# Reading a minibinder's interface with TsaE, edit by edit

The target is bacterial TsaE, a tRNA threonylcarbamoyladenosine biosynthesis protein: MKKVSNSVTSTLKIGRIISRHLQPGDIILLYGALGAGKTVLAKGIAQGLGISKDKVISPTFVLLRVHKGKHPLHHFDFYRLKAPHDILALGYEEYFYSEGITLIEWPERLKFLLPKEFLKIKLSAKAANSRVLEFIARGPAYKRLLGKFNEDLRD

The starting design is an 89-residue minibinder: MAKIKLRVEDGELVELVVDADDDDREDVAEFNRLLRRKKVILRKVVYDEDGEIKFLIFQVEKDGDRYLFPLFADEILAGIRFILDFLSQ

In silico complex, binder last:
């Protein structure tokens, strides 16, 4: 499924819509280049979970943020951990498979550590002020989640 | 490559020992004050294959949220300054 966003405000709104259907244990992978809008989307998701978007900052120097909200939000950024063995040594599994919503930027760093089931969102530039958000579900729960999300976004 | 040592007293980390010039010594001292006050907590040490510290994971609490910072040995002073700046906001 693809969605076009023409503004920061639209990207934030998409994030809030996504958050309506998230459940503890859900894993969301955010793909895209630097500046593609991943942090803006993360702010929208956090906002929909009752977390001030002002608390969501670029995580470039931050590996993990745990925000309290309607559900705990575990916001990872693996940009600085380039080797899967370093991520393994970190003990990341405590967070991926706990009660809470896990949001992962730079999931490419995970390689063989990548979860089997997830919601993937790839952000790419379409034009100067617009982005394409591509949604890919892996696993039955995530396919159902994407179906609910697709219904909310039709209008 | 910066040499990093961990000083532990009574089972608790009390000092991160880092080679620093005069301009950076104040930042290291402030970071170590935060360590002793448990405002910054060491969660993990990751070693390279030579047994030297590759990076550290520090936990910080701010405004009810928990943050984990990776401090890489080859950028340790920049990482320290980032945490101090983050906490001053």
């Amino acid at each position: 499924m693809k969605k076009v966003s023409n503004s920061v405000t639209s990207t934030l709104k998409i994030g809030r819509i996504i958050s309506r259907h998230l459940q503890p244990g859900d894993i969301i992978l955010l793909y895209g280049a630097l500046g593609a809008g991943k942090t803006v989307l993360a702010k929208g998701i956090a906002q929909g979970l009752g977390i001030s978007k002002d608390k969501v900052i670029s995580p470039t120097f931050v590996l993990l943020r745990v925000h309290k909200g309607k559900h705990p939000l575990h916001h990872f950024d693996f940009y600085r951990l380039k080797a899967p063995h370093d991520i393994l040594a970190l003990g990341y599994e405590e967070y991926f498979y706990s009660e809470g919503i896990t949001l992962i930027e730079w999931p490419e760093r995970l390689k063989f550590l990548l979860p089997k089931e997830f919601l993937k969102i790839k952000l790419s530039a379409k034009a100067a002020n617009s982005r394409v958000l591509e949604f890919i579900a892996r696993g039955p729960a995530y396919k159902r989640l994407l179906g609910k999300f697709n219904e909310d976004l039709r209008d | 490559m910066a040499k990093i040592k961990l000083r532990v007293e009574d089972g608790e980390l009390v000092e991160l020992v880092v080679d620093a010039d005069d301009d950076d010594r104040e930042d290291v001292a402030e970071f170590n004050r935060l360590l002793r006050r448990k405002k910054v907590i060491l969660r993990k040490v990751v070693y390279d294959e030579d047994g030297e510290i590759k990076f550290l994971i520090f936990q910080v609490e701010k405004d009810g949220d928990r943050y984990l910072f990776p401090l890489f040995a080859d950028e340790i002073l920049a990482g320290i300054r980032f945490i101090l700046d983050f906490l001053s906001q």

The site centers on the target strand running from L63 to K68, which pairs with the binder's strand 5. Around it lie target loop residues I57, P59, F61, V62, R80 and L81, and helical residues including K55, D86, A89, L90 and Y95.

All structures here are models, so read every effect on binding as a prediction, not a measurement. Each mutant is built on, and compared with, the best design so far, called the current lead. Edits always refer to the binder.

## 1. K38R

Q: Binder K38 sits in a loop with no lasting hold on the target. Does K38R matter?

A: The calculation is indifferent, and the starting design remains the lead. Arginine keeps the positive charge and finds no steady partner either.

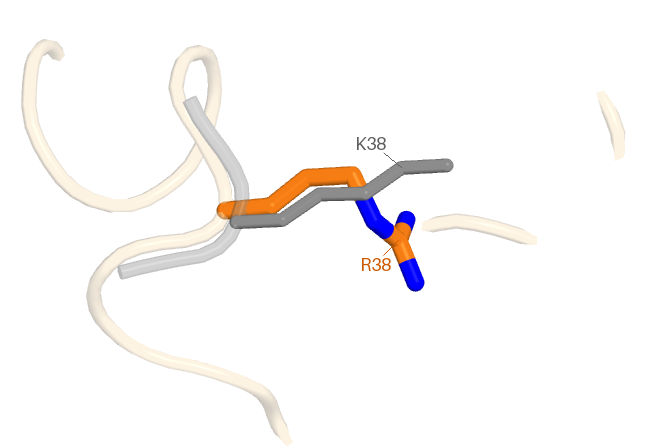
K38R, with the old side chain gray and the new one orange; target residues, blue in these close-ups, are too distant to appear here. These views use one predicted model apiece and draw its polar contacts as dashes; a bond that most other predictions lack is treated as absent in the text.

## 2. R43L, P70V, F86W

Q: Binder R43, on strand 3, grazes target E94 and Y95. P70, on strand 5, rests against target V62 and L63, while F86, on helix 2, has no steady partner. What do R43L, P70V and F86W do together?

A: The calculation favors this mutant, and all three edits enter the current lead. L43 makes no lasting contact, and W86 reaches target I57. V70 nestles against target L63, R80 and L81 and forms a backbone hydrogen bond with F61. Valine has the backbone NH that proline lacks, which may extend the strand pairing, though this mutant alone cannot assign credit.

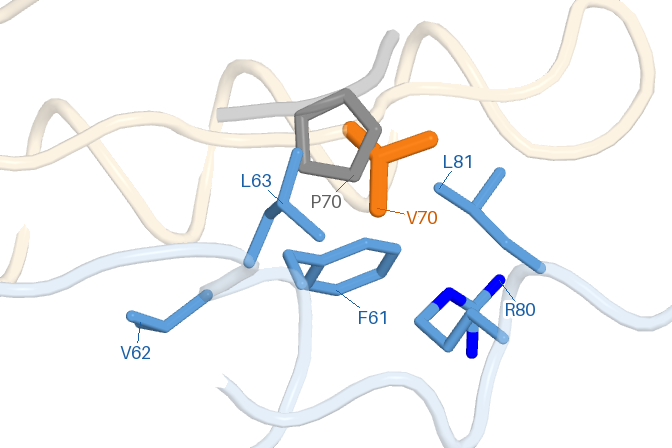
P70V with target F61, V62, L63, R80 and L81.

## 3. R66M

Q: Binder R66, on strand 5, pairs with the backbone of target V66 and leans against that residue. How does R66M fare?

A: Predicted affinity is essentially unchanged, so the edit is dropped. Methionine keeps those contacts and adds target Y95. The positive charge seems dispensable here.

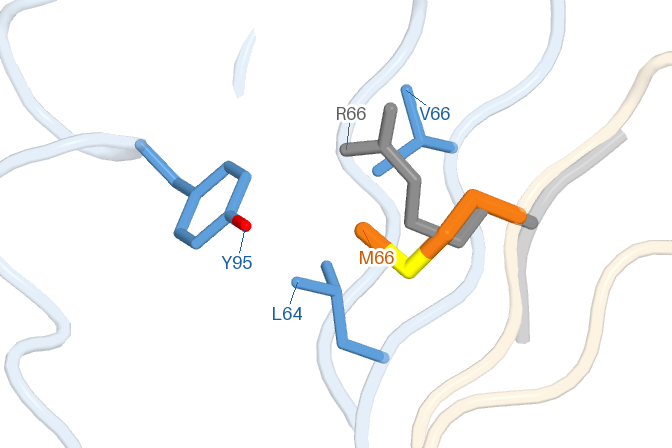
R66M with target L64, V66 and Y95.

## 4. K54L, R66S, A78L

Q: Binder K54, on strand 4, forms a salt bridge with target D86. R66 lies against target V66, and A78, on helix 2, skims F61. What follows from K54L, R66S and A78L?

A: The mutant is strongly disfavored by the calculation. L54 cannot form the salt bridge, S66 keeps only the backbone pairing, and L78 gains no real grip on target F61. Binder E75 also slips off that ring. The lost charge pair and the shorter side chain at 66 are both plausible causes.

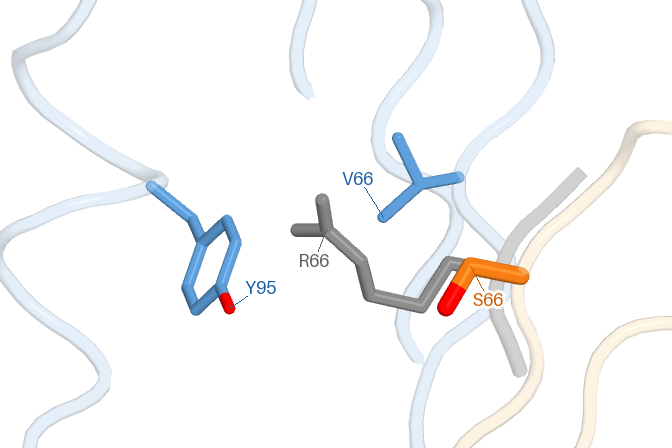
R66S with target V66 and Y95.

## 5. V70I

Q: Binder V70 bonds to the backbone of target F61 and touches L63, R80 and L81. What does the extra carbon of V70I do?

A: The calculation sees little difference, and valine stays. Isoleucine keeps the same partners, though binder F72 loses target L81 and binder E75 loses F61. Either of these similarly branched side chains appears to fit.

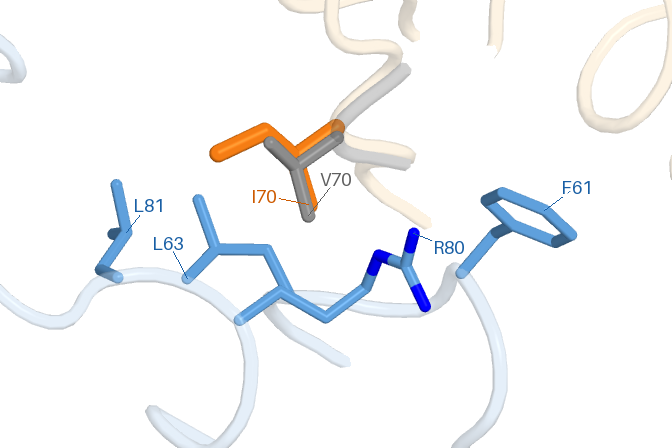
V70I with target F61, L63, R80 and L81.

## 6. Y67A

Q: Binder Y67, on strand 5, lies against target R65 and H67. What happens with Y67A?

A: This edit is expected to reduce affinity and is left behind. Alanine only brushes target L64 and R65. The tyrosine ring probably supplies a broad surface for the arginine and histidine that a methyl group cannot match.

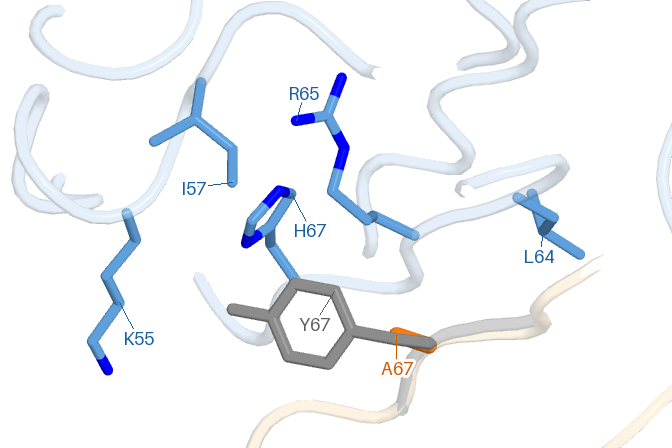
Y67A with target K55, I57, L64, R65 and H67.

## 7. D63E, F69V, F82Y

Q: The backbone of binder loop residue D63 hydrogen-bonds to target K55. F69, on strand 5, touches target F61 and V62, and F82, on helix 2, touches T60 and F61. How do D63E, F69V and F82Y compare?

A: The calculation disfavors the trio. E63 keeps the backbone bond, V69 loses target F61, and Y82 trades T60 for P59. Binder V70 shifts from target R80 toward F61. Removing the ring at 69 may thin the cover over target F61, but the other edits could contribute.

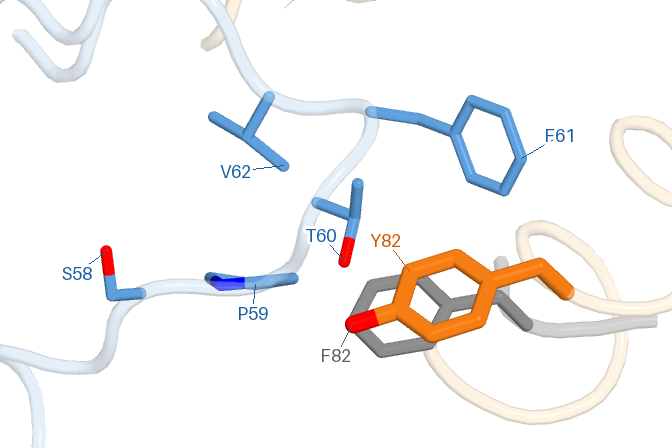
F82Y with target S58, P59, T60, F61 and V62.

## 8. V70F

Q: Binder V70 sits among target L63, R80 and L81. What does an aromatic ring do there, in V70F?

A: Affinity is expected to fall sharply, so valine stays. The backbone bond to target F61 survives, but the side chain retains only L81, which binder F72 now loses. A space that accepts valine and isoleucine seems too tight for a ring.

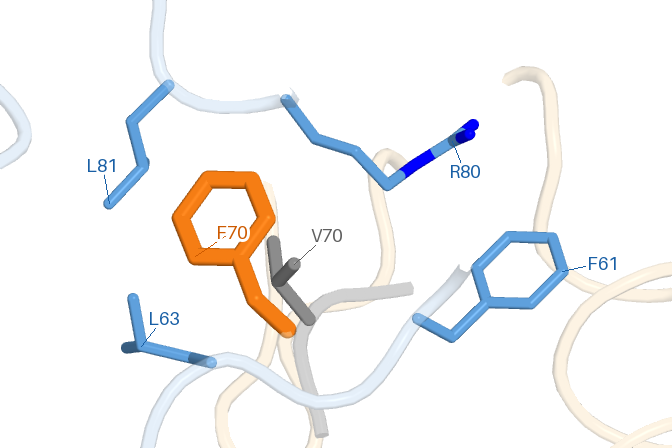
V70F with target F61, L63, R80 and L81.

## 9. L68N, E75R, F82L

Q: Binder L68, on strand 5, pairs with the backbone of target L63 and L64 and rests on L64. Loop residue E75 touches target F61 and forms a salt bridge with R80, while F82 meets T60 and F61. What comes of L68N, E75R and F82L?

A: The calculation heavily disfavors them. It cannot place the binder reliably, so there are no new contacts to read. An arginine facing target R80 could be repelled, and asparagine is a poor partner for L64, but both ideas are conjecture.

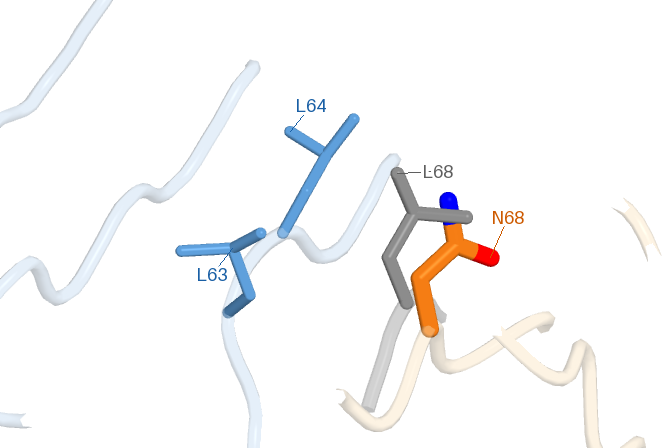
L68N with target L63 and L64.

## 10. Y67K, L68F, F69W

Q: Along strand 5, binder Y67 meets target R65 and H67, L68 meets L64, and F69 meets F61 and V62. What is the effect of Y67K, L68F and F69W?

A: A large reduction in affinity is expected, and the binder's position is too uncertain to interpret. Lysine would bring positive charge near target R65, and the bulkier neighbors might crowd the paired strands. No single edit can be blamed.

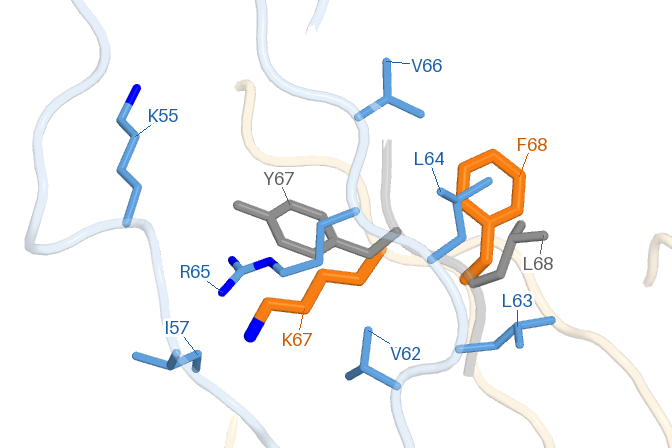
L68F and Y67K with target K55, I57 and the stretch from V62 to V66.

## 11. L68K

Q: Binder L68 pairs with the target strand and leans on target L64. How does L68K do on its own?

A: It is disfavored by the calculation. Lysine keeps the backbone bonds and the contact with target L64, so the contacts do not explain the result. A charge in these greasy surroundings may be costly.

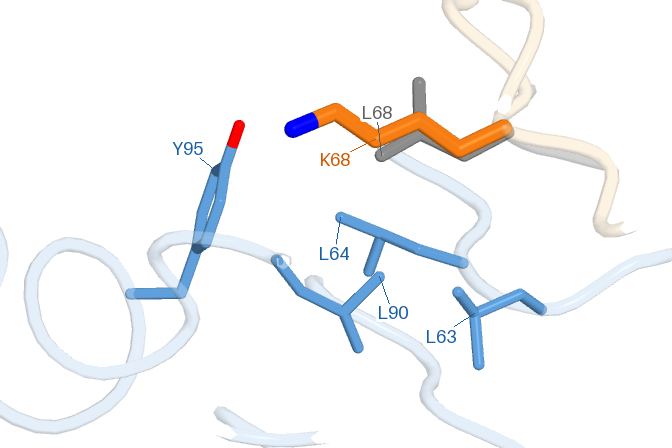
L68K with target L63, L64, L90 and Y95.

## 12. F69V, E75I, G79L

Q: Binder F69 covers target F61 and V62, E75 touches F61 and pairs with R80, and G79, on helix 2, just reaches F61. What do F69V, E75I and G79L bring?

A: The combination is expected to reduce affinity greatly. V69 loses target V62, I75 gives up the salt bridge, and L79 still only grazes F61. Binder V70 also parts from target R80. The lost charge pair may compound the smaller side chain at 69.

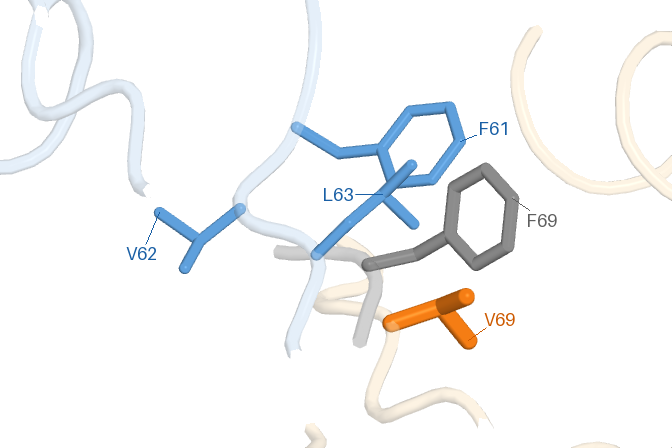
F69V with target F61, V62 and L63.

## 13. D65W, F72L, F82H

Q: On strand 5, binder D65 forms a salt bridge with target K55 and hydrogen bonds with H67 and the K68 backbone, while F72 lies against R80 and L81. F82 meets target T60 and F61. What about D65W, F72L and F82H?

A: The mutant is strongly disfavored by the calculation. W65 spreads across target I51, K55, R65, V66 and H67, but aspartate's polar bonds vanish, as does the bond from binder D63 to target K55. L72 hardly reaches target R80, and H82 keeps only F61. The wider contact at 65 apparently cannot offset these combined losses.

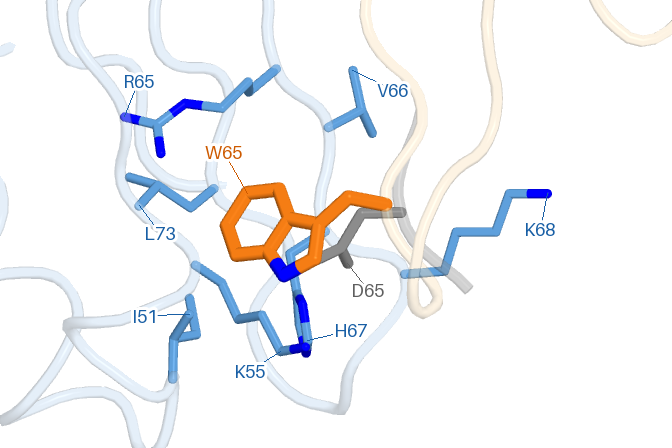
D65W with target I51, K55, R65, V66, H67 and K68.

## 14. R66K, V70A, L71M

Q: On strand 5, binder R66 touches target V66, V70 touches L63, R80 and L81, and L71 touches F61. Where do R66K, V70A and L71M lead?

A: Reduced affinity is expected, and the current lead stands. K66 preserves arginine's contacts. A70 keeps its backbone bond but loses target R80 and L81, and M71 lets go of F61. Alanine may underfill its space, though the change at 71 could matter as much.

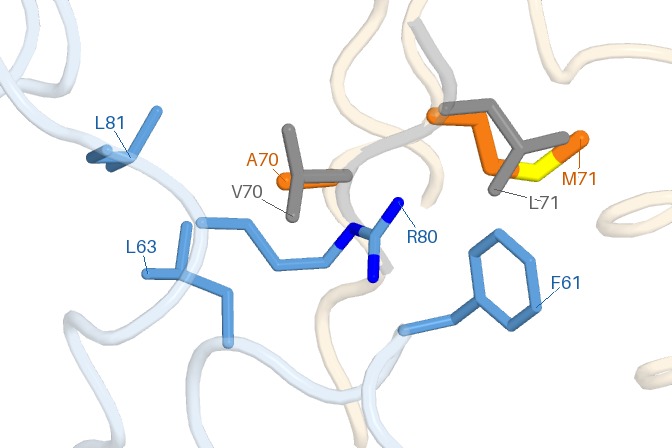
V70A and L71M with target F61, L63, R80 and L81.

## 15. K44L, F72Y, F82L

Q: Binder K44, on strand 3, touches target A89 and hydrogen-bonds to its backbone. F72 meets target R80 and L81, and F82 meets T60 and F61. How do K44L, F72Y and F82L fare?

A: The calculation disfavors them by a wide margin. L44 swaps its hold on target A89 for contact with L90. Y72 loses target R80 but hydrogen-bonds to D86, and L82 retains only F61. The new contacts seem not to repay what is lost.

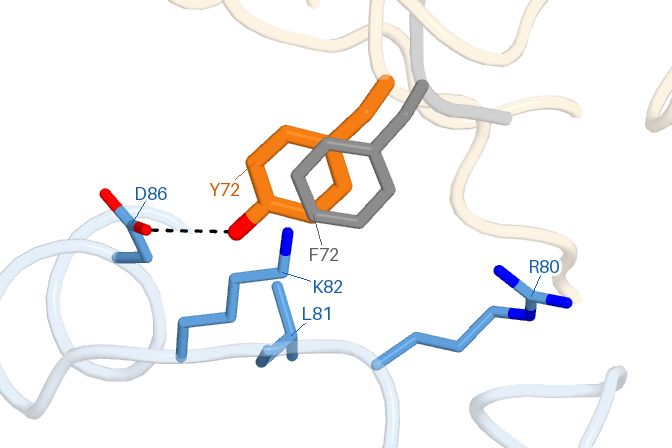
F72Y with target R80, L81, K82 and D86.

## 16. F55G, F69L, A78K

Q: Binder F55, on strand 4, rests against target L81 and D86. F69 covers target F61 and V62, and A78 skims F61. What results from F55G, F69L and A78K?

A: This set is expected to reduce affinity. L69 keeps phenylalanine's partners and K78 settles against target F61, but G55 has no steady contact. Binder V70 and F72 both lose target R80. The gap left at 55 is a likely, though unisolated, cause.

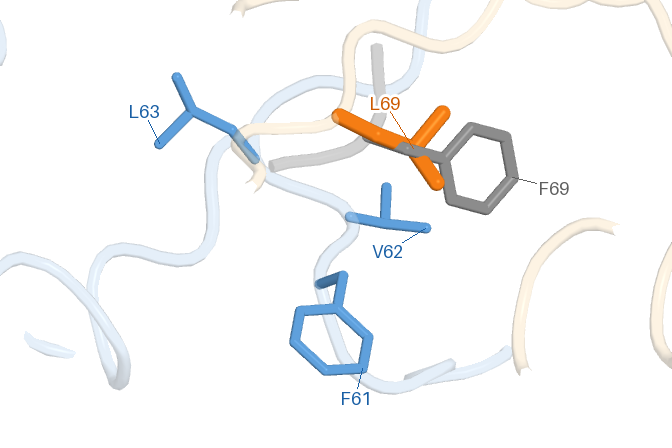
F69L with target F61, V62 and L63.

## 17. L43R, R66M, W86F

Q: Binder L43 has no steady partner, R66 lies against target V66, and W86 touches target I57. What happens when R66M joins the reversions L43R and W86F?

A: The calculation has no real preference, so the current lead is kept. R43 makes no lasting contact, M66 again adds target Y95, and F86 also reaches I57. Since R66M is neutral alone and the reversions cost little here, P70V probably accounts for the gain in mutant 2.

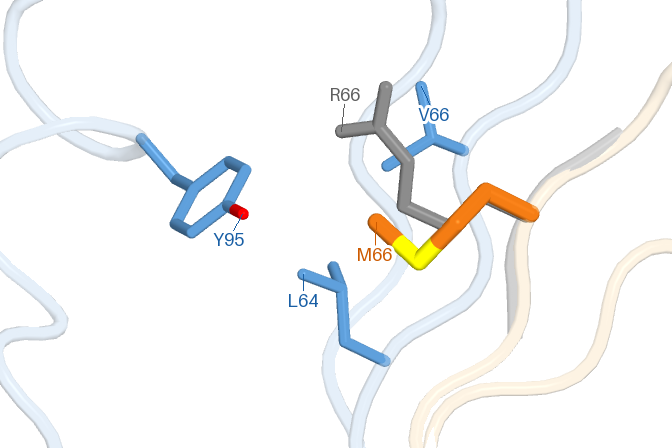
R66M with target L64, V66 and Y95.

## 18. G79P

Q: Binder G79, on helix 2, makes only glancing contact with target F61. What does G79P do?

A: It is strongly favored by the calculation and joins the current lead. Proline sits firmly against target F61. Binder V70 moves from target L63 onto F61, binder F82 gains P59, and binder E75 leaves F61.

Proline's compact ring may supply nonpolar surface close to the backbone, where the longer leucine of mutant 12 gains little. It may also stiffen this part of the binder.

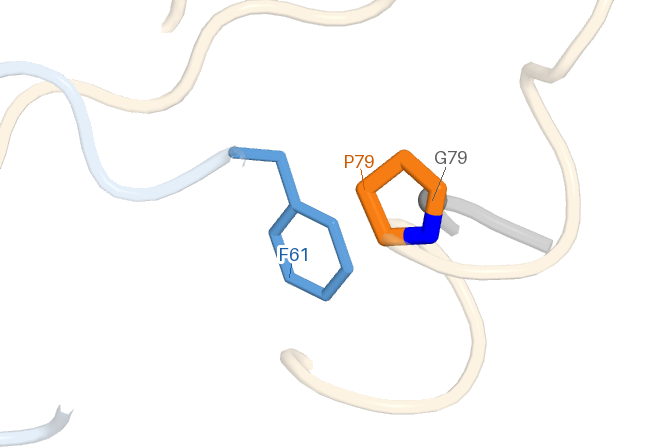
G79P with target F61.

## What TsaE wants from a binder

The best design is mutant 18, which carries R43L, P70V, G79P and F86W: MAKIKLRVEDGELVELVVDADDDDREDVAEFNRLLRRKKVILLKVVYDEDGEIKFLIFQVEKDGDRYLFVLFADEILAPIRFILDWLSQ

The calculation favors it strongly over the starting design and models its interface with confidence.

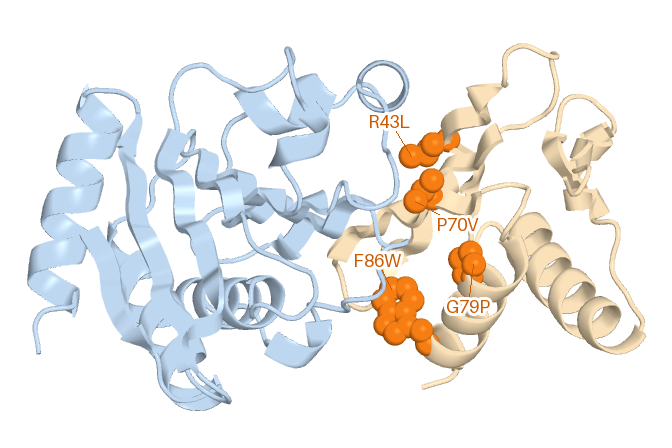
The final complex, with the target pale blue, the binder pale orange and the side chains that differ from the start as orange spheres.

The predictions favor a binder strand paired with the target backbone through binder positions 66, 68 and 70. Position 70 suits valine or isoleucine, which offer a backbone NH and moderate bulk. Leucine is preferred to lysine at 68, and tyrosine to alanine at 67, while 66 accepts arginine or methionine.

They also favor nonpolar cover around target F61, above all proline at binder 79, alongside F69 and F82. Binder F55 and F72 cover target L81. Charge pairs flank these patches: binder K54 with target D86, binder D65 with target K55, and binder E75 with target R80. These charge pairs and phenylalanines are changed only in combination, so their individual worth is less certain.

The models advise against a large ring at 70, a positive charge at 68, stripping away aromatic side chains at the interface, and trading salt bridges for hydrophobic bulk.